# Substitutions in a nanobody designed against a RusA family endodeoxyribonuclease

The target was a RusA family crossover junction endodeoxyribonuclease from Sphingomonas.

Target sequence: MAPESLLVTFMVPGIPVAKGRARATARGGVARMYTPAKTRAYEDLIRCSAARAMGDRRPVDGPVVVTVTAFLGMPKAMSKAKRALALDGLIKPVTRPDADNYAKAALDGCNAILFKDDSQIADLIVRKRYSDTPRLVITMEIEGDDQ

Starting nanobody, numbered sequentially along the chain: QVQLVESGGGLVQAGGSLRLSCAASGNNSNYNFWGWYRQTPGSQRELVATIFMVRSSSAGNTNYVDSVKGRFTISGDNAKNTVYLQMSSLKPEDTAVYYCNLLAIDVERRDVSDYWGQGTQVTVSS

Structure prediction before any mutation:
């Protein structure tokens, strides 16, 4: 049982952006490492969304269960029949980006806001699903420790 | 199995108010993440407000986009499986089709079910 005081859920709008590798680019004969602006902007959006969800609450102590659901747009080549099955969750995404990279973006954005450190995550659940409205949904269950 | 039905849309003059309702038939989930979205032709659906409701509680955790803060209020009624959007101080730019969303969270099965209504038109005239 997880009463409402033990569960936090929020949505991050927009097309989910998985954590990408830093990219090198040559400019003026000098190689430079950078993080794509899209990745950085999305992590800021996650951060803002998490902060709004927590309000005045401090990051939690103790173990947590974190669930990350990435709702992804369907390929245009998908038939109408398959689109219906996908919207019902019967066909799931099996292409890149990988689920763990969505989790990395989510955890980096939530760190120091939902929890003090991602070492507190006792269970991590990551899902990829199709949707006509791409978005990221993050749920944190605070495991009652102690007492 | 779950069907969402929006109601309460219509034509209203700028400065007016409307209350949208969205009832979920067939939903037995204890953890319900509701949202209102809106869409104009040629654009993507955009978030308006969310509320996270737990069946055992009368209160929910709300969030709003900046453009509607102070004018719109989202609320829920667990007994009726219904979410509401009270819209005040309406502006012509609030004109859109408003869609109800329910993400039903099944903690025991570690799954989610994503439901959308068909939308209700809100038109704000000057």
């Amino acid at each position: 049982m997880a009463p409402e005081s033990l569960l936090v859920t929020f949505m991050v709008p927009g097309i989910p952006v998985a954590k990408g590798r830093a990219r090198a680019t040559a400019r003026g004969g000098v190689a430079r490492m950078y993080t794509p602006a899209k990745t950085r902007a999305y992590e800021d959006l996650i951060r803002c969304s998490a902060a709004r969800a927590m309000g005045d609450r401090r990051p939690v102590d103790g173990p947590v269960v974190v669930t990350v659901t990435a709702f992804l747009g369907m390929p245009k080549a998908m038939s109408k029949a398959k689109r219906a099955l996908a919207l019902d969750g019967l066909i799931k995404p099996v292409t890149r980006p990988d689920a763990d990279n969505y989790a990395k973006a989510a955890l980096d954005g939530c760190n120091a806001i939902l929890f003090k450190d991602d070492s507190q995550i006792a269970d991590l659940i990551v899902r990829k699903r199709y949707s006509d409205t791409p978005r990221l949904v993050i749920t944190m269950e605070i495991e009652g420790d102690d007492q | 199995q779950v069907q969402l039905v929006e109601s309460g849309g219509g034509l209203v003059q700028a400065g007016g108010s409307l209350r949208l309702s969205c009832a979920a038939s067939g939903n037995n989930s204890n953890y319900n993440f509701w949202g209102w979205y809106r869409q104009t032709p040629g654009s993507q659906r955009e978030l308006v407000a969310t509320i996270f409701m737990v069946r055992s509680s009368s209160a929910g955790n709300t969030n709003y986009v900046d453009s509607v803060k102070g004018r719109f209020t989202i609320s829920g009624d667990n007994a009726k499986n219904t979410v509401y959007l009270q819209m005040s101080s309406l502006k012509p730019e609030d004109t859109a089709v408003y869609y109800c969303n329910l993400l039903a969270i099944d903690v025991e099965r570690r799954d989610v079910s994503d439901y959308w209504g068909q939308g209700t038109q809100v038109t704000v005239s000057s």

All structures were predicted, and every effect on binding was computed from those models rather than measured.

## The CDRs and the target's strands

The first mutant combined Phe52 to Ile with Leu103 to Ala, and modelled binding dropped relative to the starting design, which served as the reference. In CDR2, Phe52 had rested on target Leu7 and Thr9, whereas Ile reached only Thr9. In CDR3, Ala gave up the contacts of Leu103 with target Phe71 and Val137 and merely grazed Arg135. Either smaller side chain may have left hydrophobic surface uncovered.

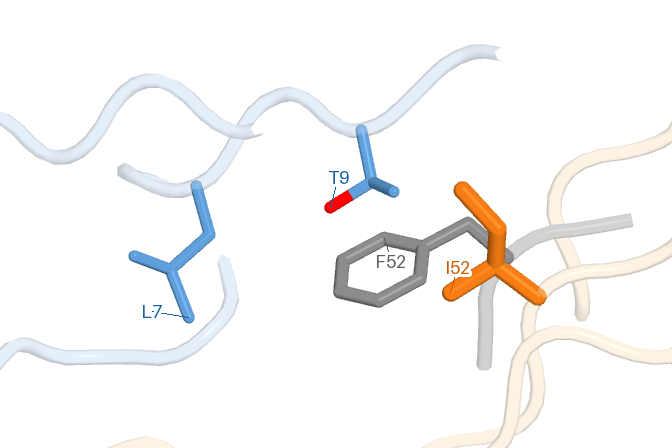
Phe52 to Ile beside target Leu7 and Thr9, with the old side chain gray, the new one orange and target residues blue. These views use one predicted model apiece and draw its polar contacts as dashes; the description keeps to bonds found in a majority of the models.

Here Ser57 to Asn with Asp114 to Asn sharply lowered predicted binding. Ser57 in CDR2 had hydrogen-bonded to target Glu4, while Asp114 in CDR3 had lain against target Phe71 and formed a salt bridge with Arg135. Neutral Asn cannot keep that charge pairing, a possible reason why the mutant could not be placed reliably.

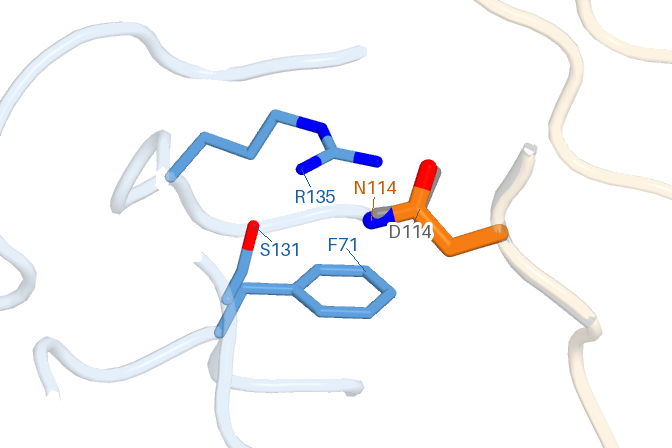
Asp114 to Asn, overlaid on the earlier pose, near target Phe71, Ser131 and Arg135.

Predicted affinity for Phe33 to Val with Asn101 to Pro fell far below the reference, and no dependable pose emerged. Phe33 in CDR1 had covered target Thr9, Phe10, Met11 and Val137, while Asn101 in CDR3 only brushed Arg135. Val may have been too short, or Pro may have distorted the base of CDR3.

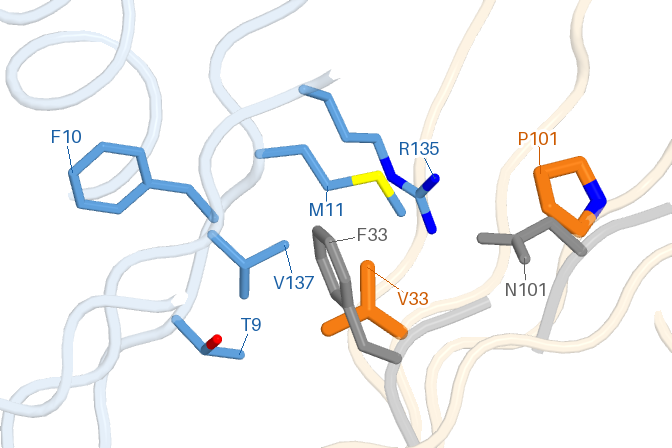
Phe33 to Val and Asn101 to Pro, with target Thr9, Phe10, Met11, Arg135 and Val137.

With Phe33 to Tyr and Asp111 to Ser, computed binding suffered severely. Tyr added a hydroxyl where Phe33 had met a largely nonpolar patch, and Ser removed the charge that had paired CDR3 with target Arg129. The model gave no trustworthy arrangement from which to separate these effects.

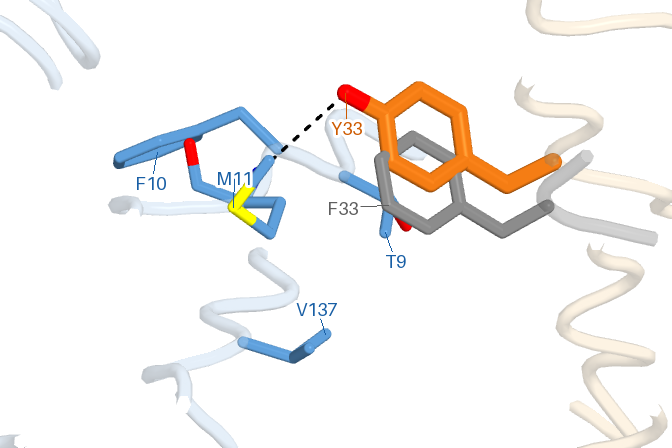
Phe33 to Tyr beside target Thr9, Phe10, Met11 and Val137.

Tyr31 to Phe was tried with Asp114 to Gly, and modelled binding dropped steeply. Tyr31 in CDR1 had touched target Ala2 and Leu7, and Phe retained its ring. Gly, the more drastic change, removed the carboxylate facing target Arg135, although the uncertain pose left the cause open.

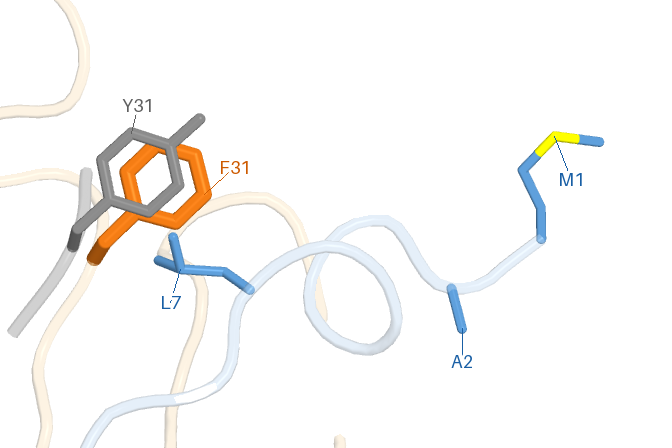
Tyr31 to Phe near target Met1, Ala2 and Leu7.

Here Val54 to Asn with Asp114 to Phe greatly lowered predicted binding. Val54 in CDR2 had leaned on target Glu4. Phe114 could in principle have stacked on target Phe71, but offered no charge to Arg135. As with the earlier replacements of Asp114, the complex could not be modelled with confidence.

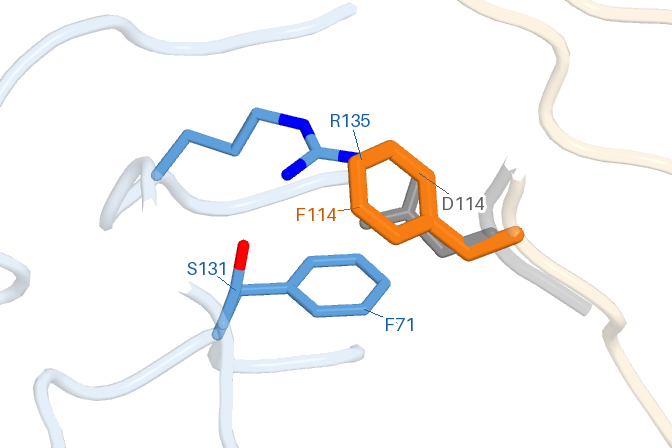
Asp114 to Phe, overlaid on the earlier pose, near target Phe71, Ser131 and Arg135.

## CDR2 and the N-terminal strand

The affinity predicted for Phe52 to Leu showed no real departure from the reference, and the substitution was not kept. Leu preserved the packing on target Leu7 and Thr9, though binder Tyr31 lost touch with target Ala2. An aromatic ring therefore seemed dispensable for covering this spot.

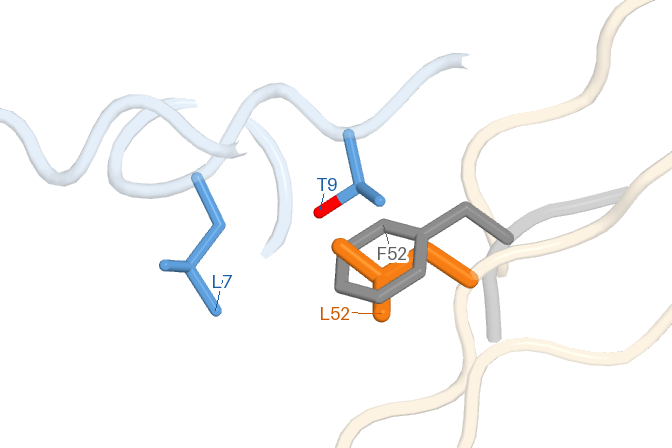
Phe52 to Leu against target Leu7 and Thr9.

For Phe52 to Asp with Asn101 to Leu, computed binding suffered. The short, charged Asp only skimmed target Leu7, Val8 and Thr9, probably a poor match for the surface Phe had covered. Leu101 gained contact with target Met11, but binder Leu47 lost it, and binder Tyr31 left target Ala2 and Leu7.

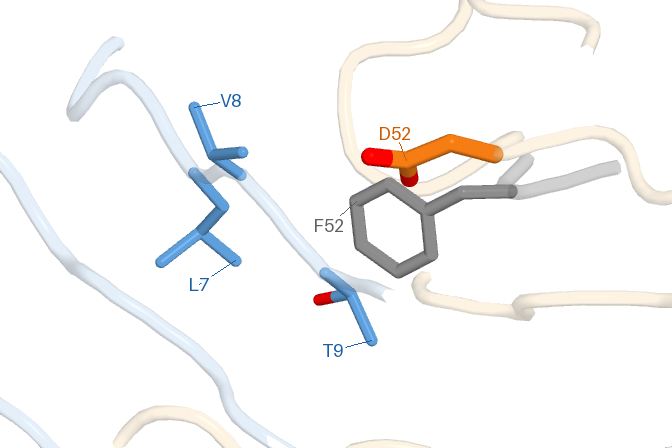
Phe52 to Asp near target Leu7, Val8 and Thr9.

## CDR3 and its neighboring surfaces

Arg110 to His was tried alone, and modelled binding rose, making this mutant the new reference. Like Arg, this CDR3 His packed on target Ile125 and hydrogen-bonded through the backbone to Arg127, but it also reached Val65. Binder Arg109 gained a backbone hydrogen bond to target Arg127, and binder Asn101 a hydrogen bond to target Arg135, while framework Asp66 lost its salt bridge with target Arg52. A compact, mostly neutral ring may have settled more easily on this arginine-rich face.

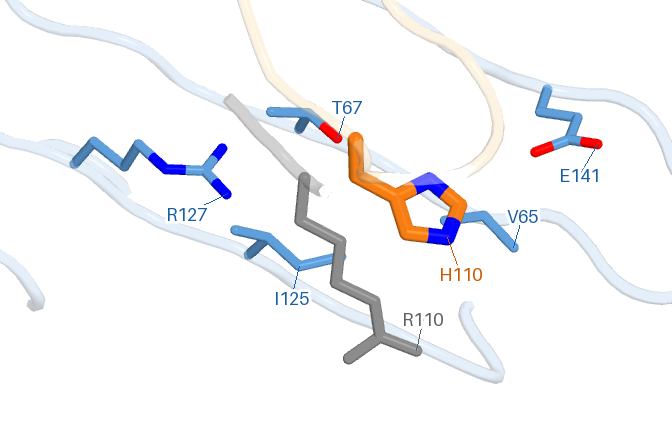
Arg110 to His among target Val65, Thr67, Ile125, Arg127 and Glu141.

Here Ser57 to Tyr with Val107 to Asn lowered predicted binding markedly. Tyr lay against target Glu4 without the hydrogen bond Ser had made. In CDR3, Val107 had packed on target Leu7, whereas polar Asn only grazed Glu141. Binder Ile105 also left target Thr9, and the new hydrogen bonds of binder Asn101 and Arg109 disappeared, suggesting that CDR3 had loosened.

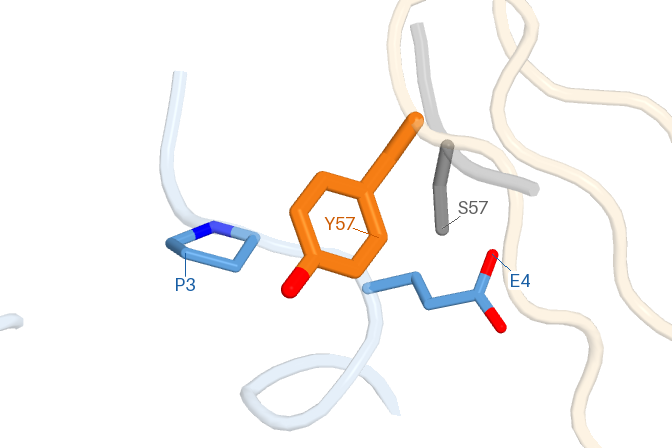
Ser57 to Tyr near target Pro3 and Glu4, with the old binder overlaid on the new pose.

Predicted affinity for Leu103 to Phe declined from the reference. The ring kept the contacts with target Phe71 and Val137 and added Thr69, yet binder Ser57, Asn101 and Arg109 lost their hydrogen bonds to the target. The extra bulk may have nudged neighboring residues out of place.

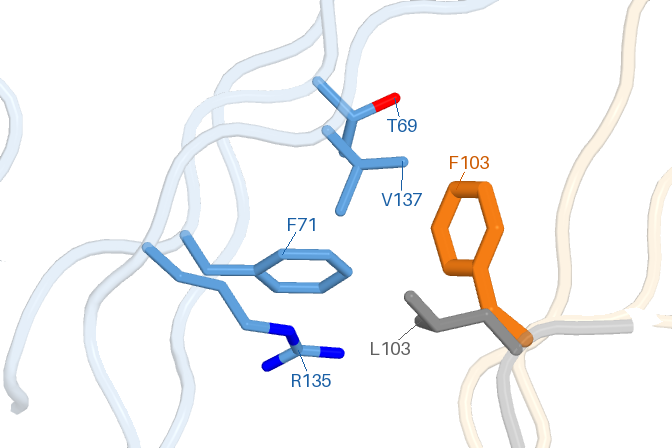
Leu103 to Phe among target Thr69, Phe71, Arg135 and Val137.

With Glu108 to Lys and Asp111 to Glu, computed binding suffered heavily. Binder position 108 made no stable contact with either side chain. In this reference, Asp111 packed on target Arg127 and formed a salt bridge with it, whereas the longer Glu hardly reached it. Side-chain length may have mattered, although the charge reversal at 108 could also have contributed.

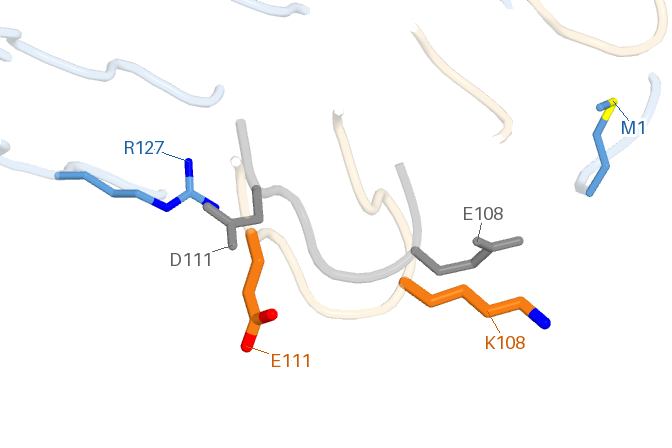
Asp111 to Glu and Glu108 to Lys, with target Met1 and Arg127.

## CDR1 and CDR2 along the N-terminal strand

Phe52 to His was tried with Ser57 to His, and modelled binding dropped. His57 kept the hydrogen bond to target Glu4 and added packing there. His52 stayed on target Leu7 but lost Thr9, so the smaller, more polar ring may have covered the strand less well.

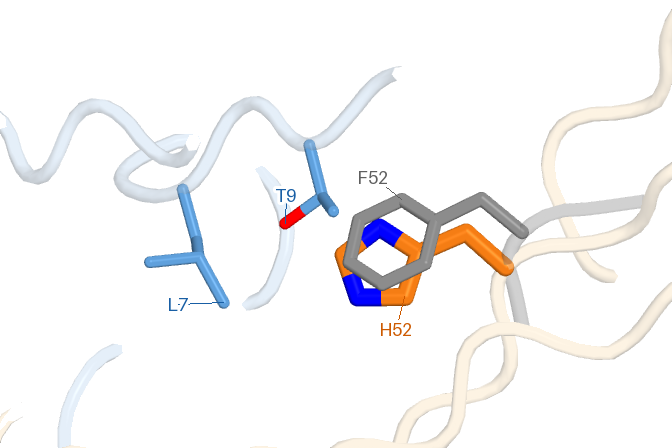
Phe52 to His beside target Leu7 and Thr9.

Here Phe33 to Leu with Phe52 to Tyr raised predicted binding, and both were carried into the new reference. Leu33 maintained the packing on target Thr9, Phe10 and Met11. Tyr52 stayed on target Thr9 and traded packing on Leu7 for a hydrogen bond to its backbone, which Phe lacks the hydroxyl to make. Binder Leu47, Asn63 and Ile105 gained contacts with target Pro13, Arg52 and Leu7, respectively, while binder Ser57 lost its bond to target Glu4. The Tyr hydrogen bond was a plausible contributor, but neither substitution was tested alone.

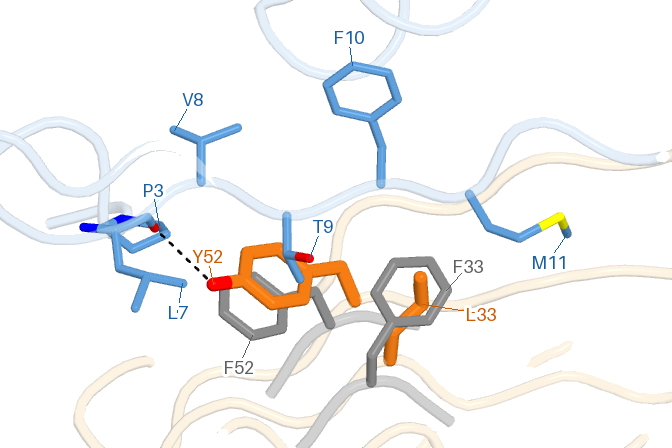
Phe33 to Leu and Phe52 to Tyr along target Leu7, Val8, Thr9, Phe10 and Met11.

## The surface around target Phe71 and Arg135

Predicted affinity for Ser57 to Pro with Leu103 to His fell well below the reference. Ser57 no longer had a lasting contact, and Pro only brushed target Pro3 and Glu4. His103 hydrogen-bonded to target Arg135 and kept Val137, but gave up Met11 and Phe71. Binder Val112 also left target Thr69 and Phe71, suggesting that the new polar contact came at the expense of hydrophobic packing.

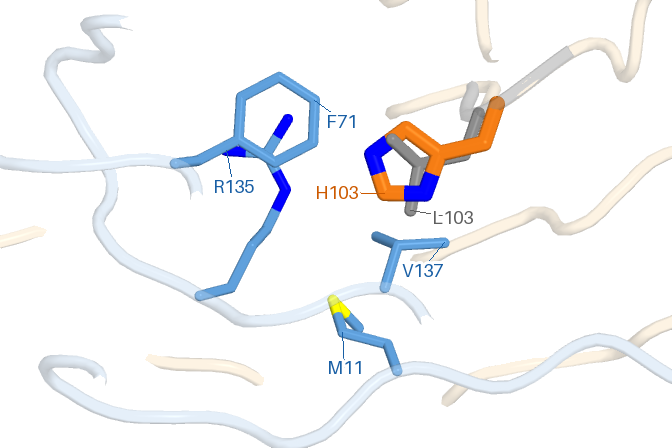
Leu103 to His among target Met11, Phe71, Arg135 and Val137.

With Asp114 to His alone, computed binding suffered greatly. The nanobody adopted a different pose, in which His114 met target Arg40 and Asp44 instead of Phe71 and Arg135. This single substitution gave the clearest indication that the Asp114 salt bridge helped hold the original arrangement.

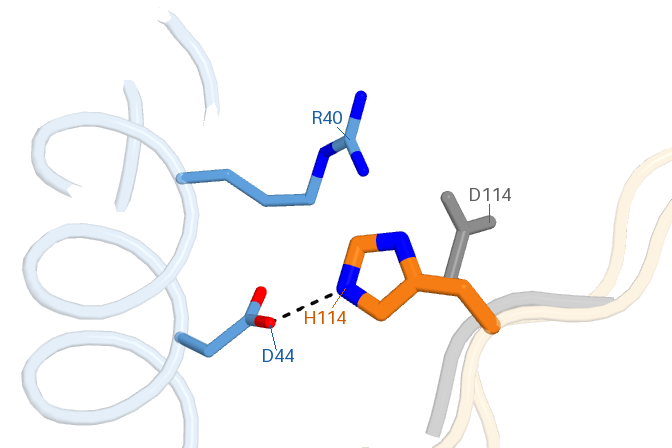
Asp114 to His near target Arg40 and Asp44, with the old binder overlaid on the new pose.

Asn101 to Tyr was tried with Asp114 to Tyr, and modelled binding dropped sharply, leaving no credible pose. Both original residues had engaged target Arg135, Asn by a hydrogen bond and Asp by a salt bridge. The bulky, uncharged rings presumably could not reproduce that arrangement.

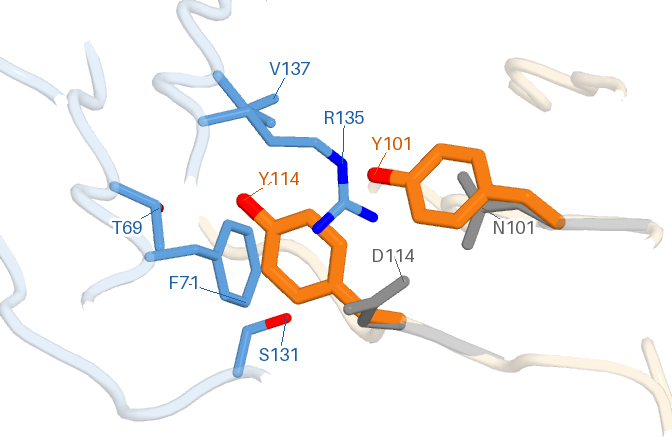
Asp114 to Tyr and Asn101 to Tyr, overlaid on the earlier pose, near target Phe71, Arg135 and Val137.

Here Leu33 to Val with Leu103 to Phe lowered predicted binding substantially. Val33 kept target Thr9 but lost Phe10 and Met11, while Phe103 kept target Phe71 and Val137 but also lost Met11. Binder Leu47 withdrew from target Met11 and Pro13 as well, so reduced burial of Met11 was a likely factor.

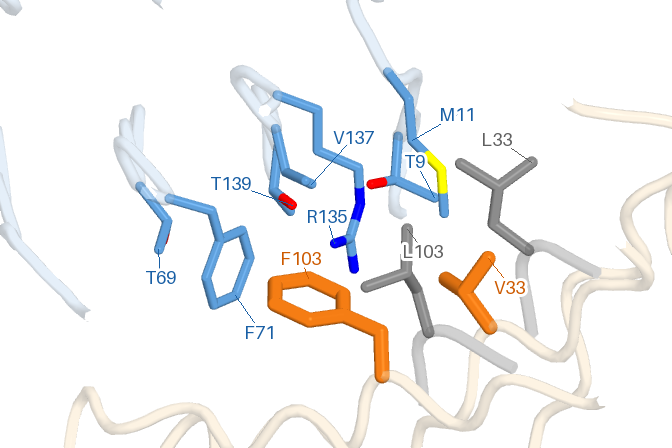
Leu103 to Phe and Leu33 to Val, with target Thr9, Met11, Phe71 and Val137.

## The final design and the target's preferences

The best design carried Phe33 to Leu, Phe52 to Tyr and Arg110 to His. Its interface was modelled with confidence, and its predicted binding far exceeded that of the starting nanobody.

Final sequence: QVQLVESGGGLVQAGGSLRLSCAASGNNSNYNLWGWYRQTPGSQRELVATIYMVRSSSAGNTNYVDSVKGRFTISGDNAKNTVYLQMSSLKPEDTAVYYCNLLAIDVERHDVSDYWGQGTQVTVSS

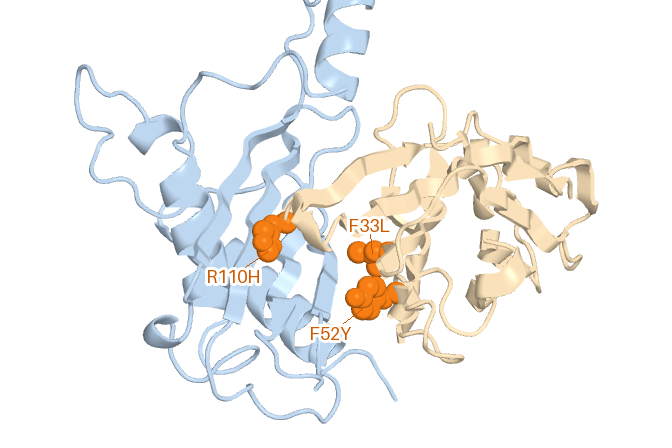
The whole final complex, with the target pale blue, the binder pale orange and the side chains that differ from the start as orange spheres.

The predictions favored medium-sized hydrophobic side chains over the target's strands, with binder Leu33 on target Thr9, Phe10 and Met11, and binder Leu103 on target Met11, Phe71 and Val137. Binder position 52 appeared to need a side chain spanning target Leu7 and Thr9. Phe and Leu served about equally, and Tyr, introduced together with Leu33, added a hydrogen bond to the target backbone.

Against the target's arginines, the models favored short polar and acidic residues, above all binder Asp114 at target Arg135, supported by binder Asn101, along with binder Asp111 at target Arg127. At binder position 110 they preferred His to Arg. In the final model, this His packed on target Val65 and Ile125 and hydrogen-bonded to Glu141.

The predictions argued most strongly against replacing binder Asp114, and also against enlarging Leu103 to Phe. Mutants with Val or Tyr at binder position 33, Ile, Asp or His at 52, Ala or His at 103, or a replacement for Ser57, Asn101 or Asp111 also fared worse, though always alongside a second substitution, which made those cautions less certain.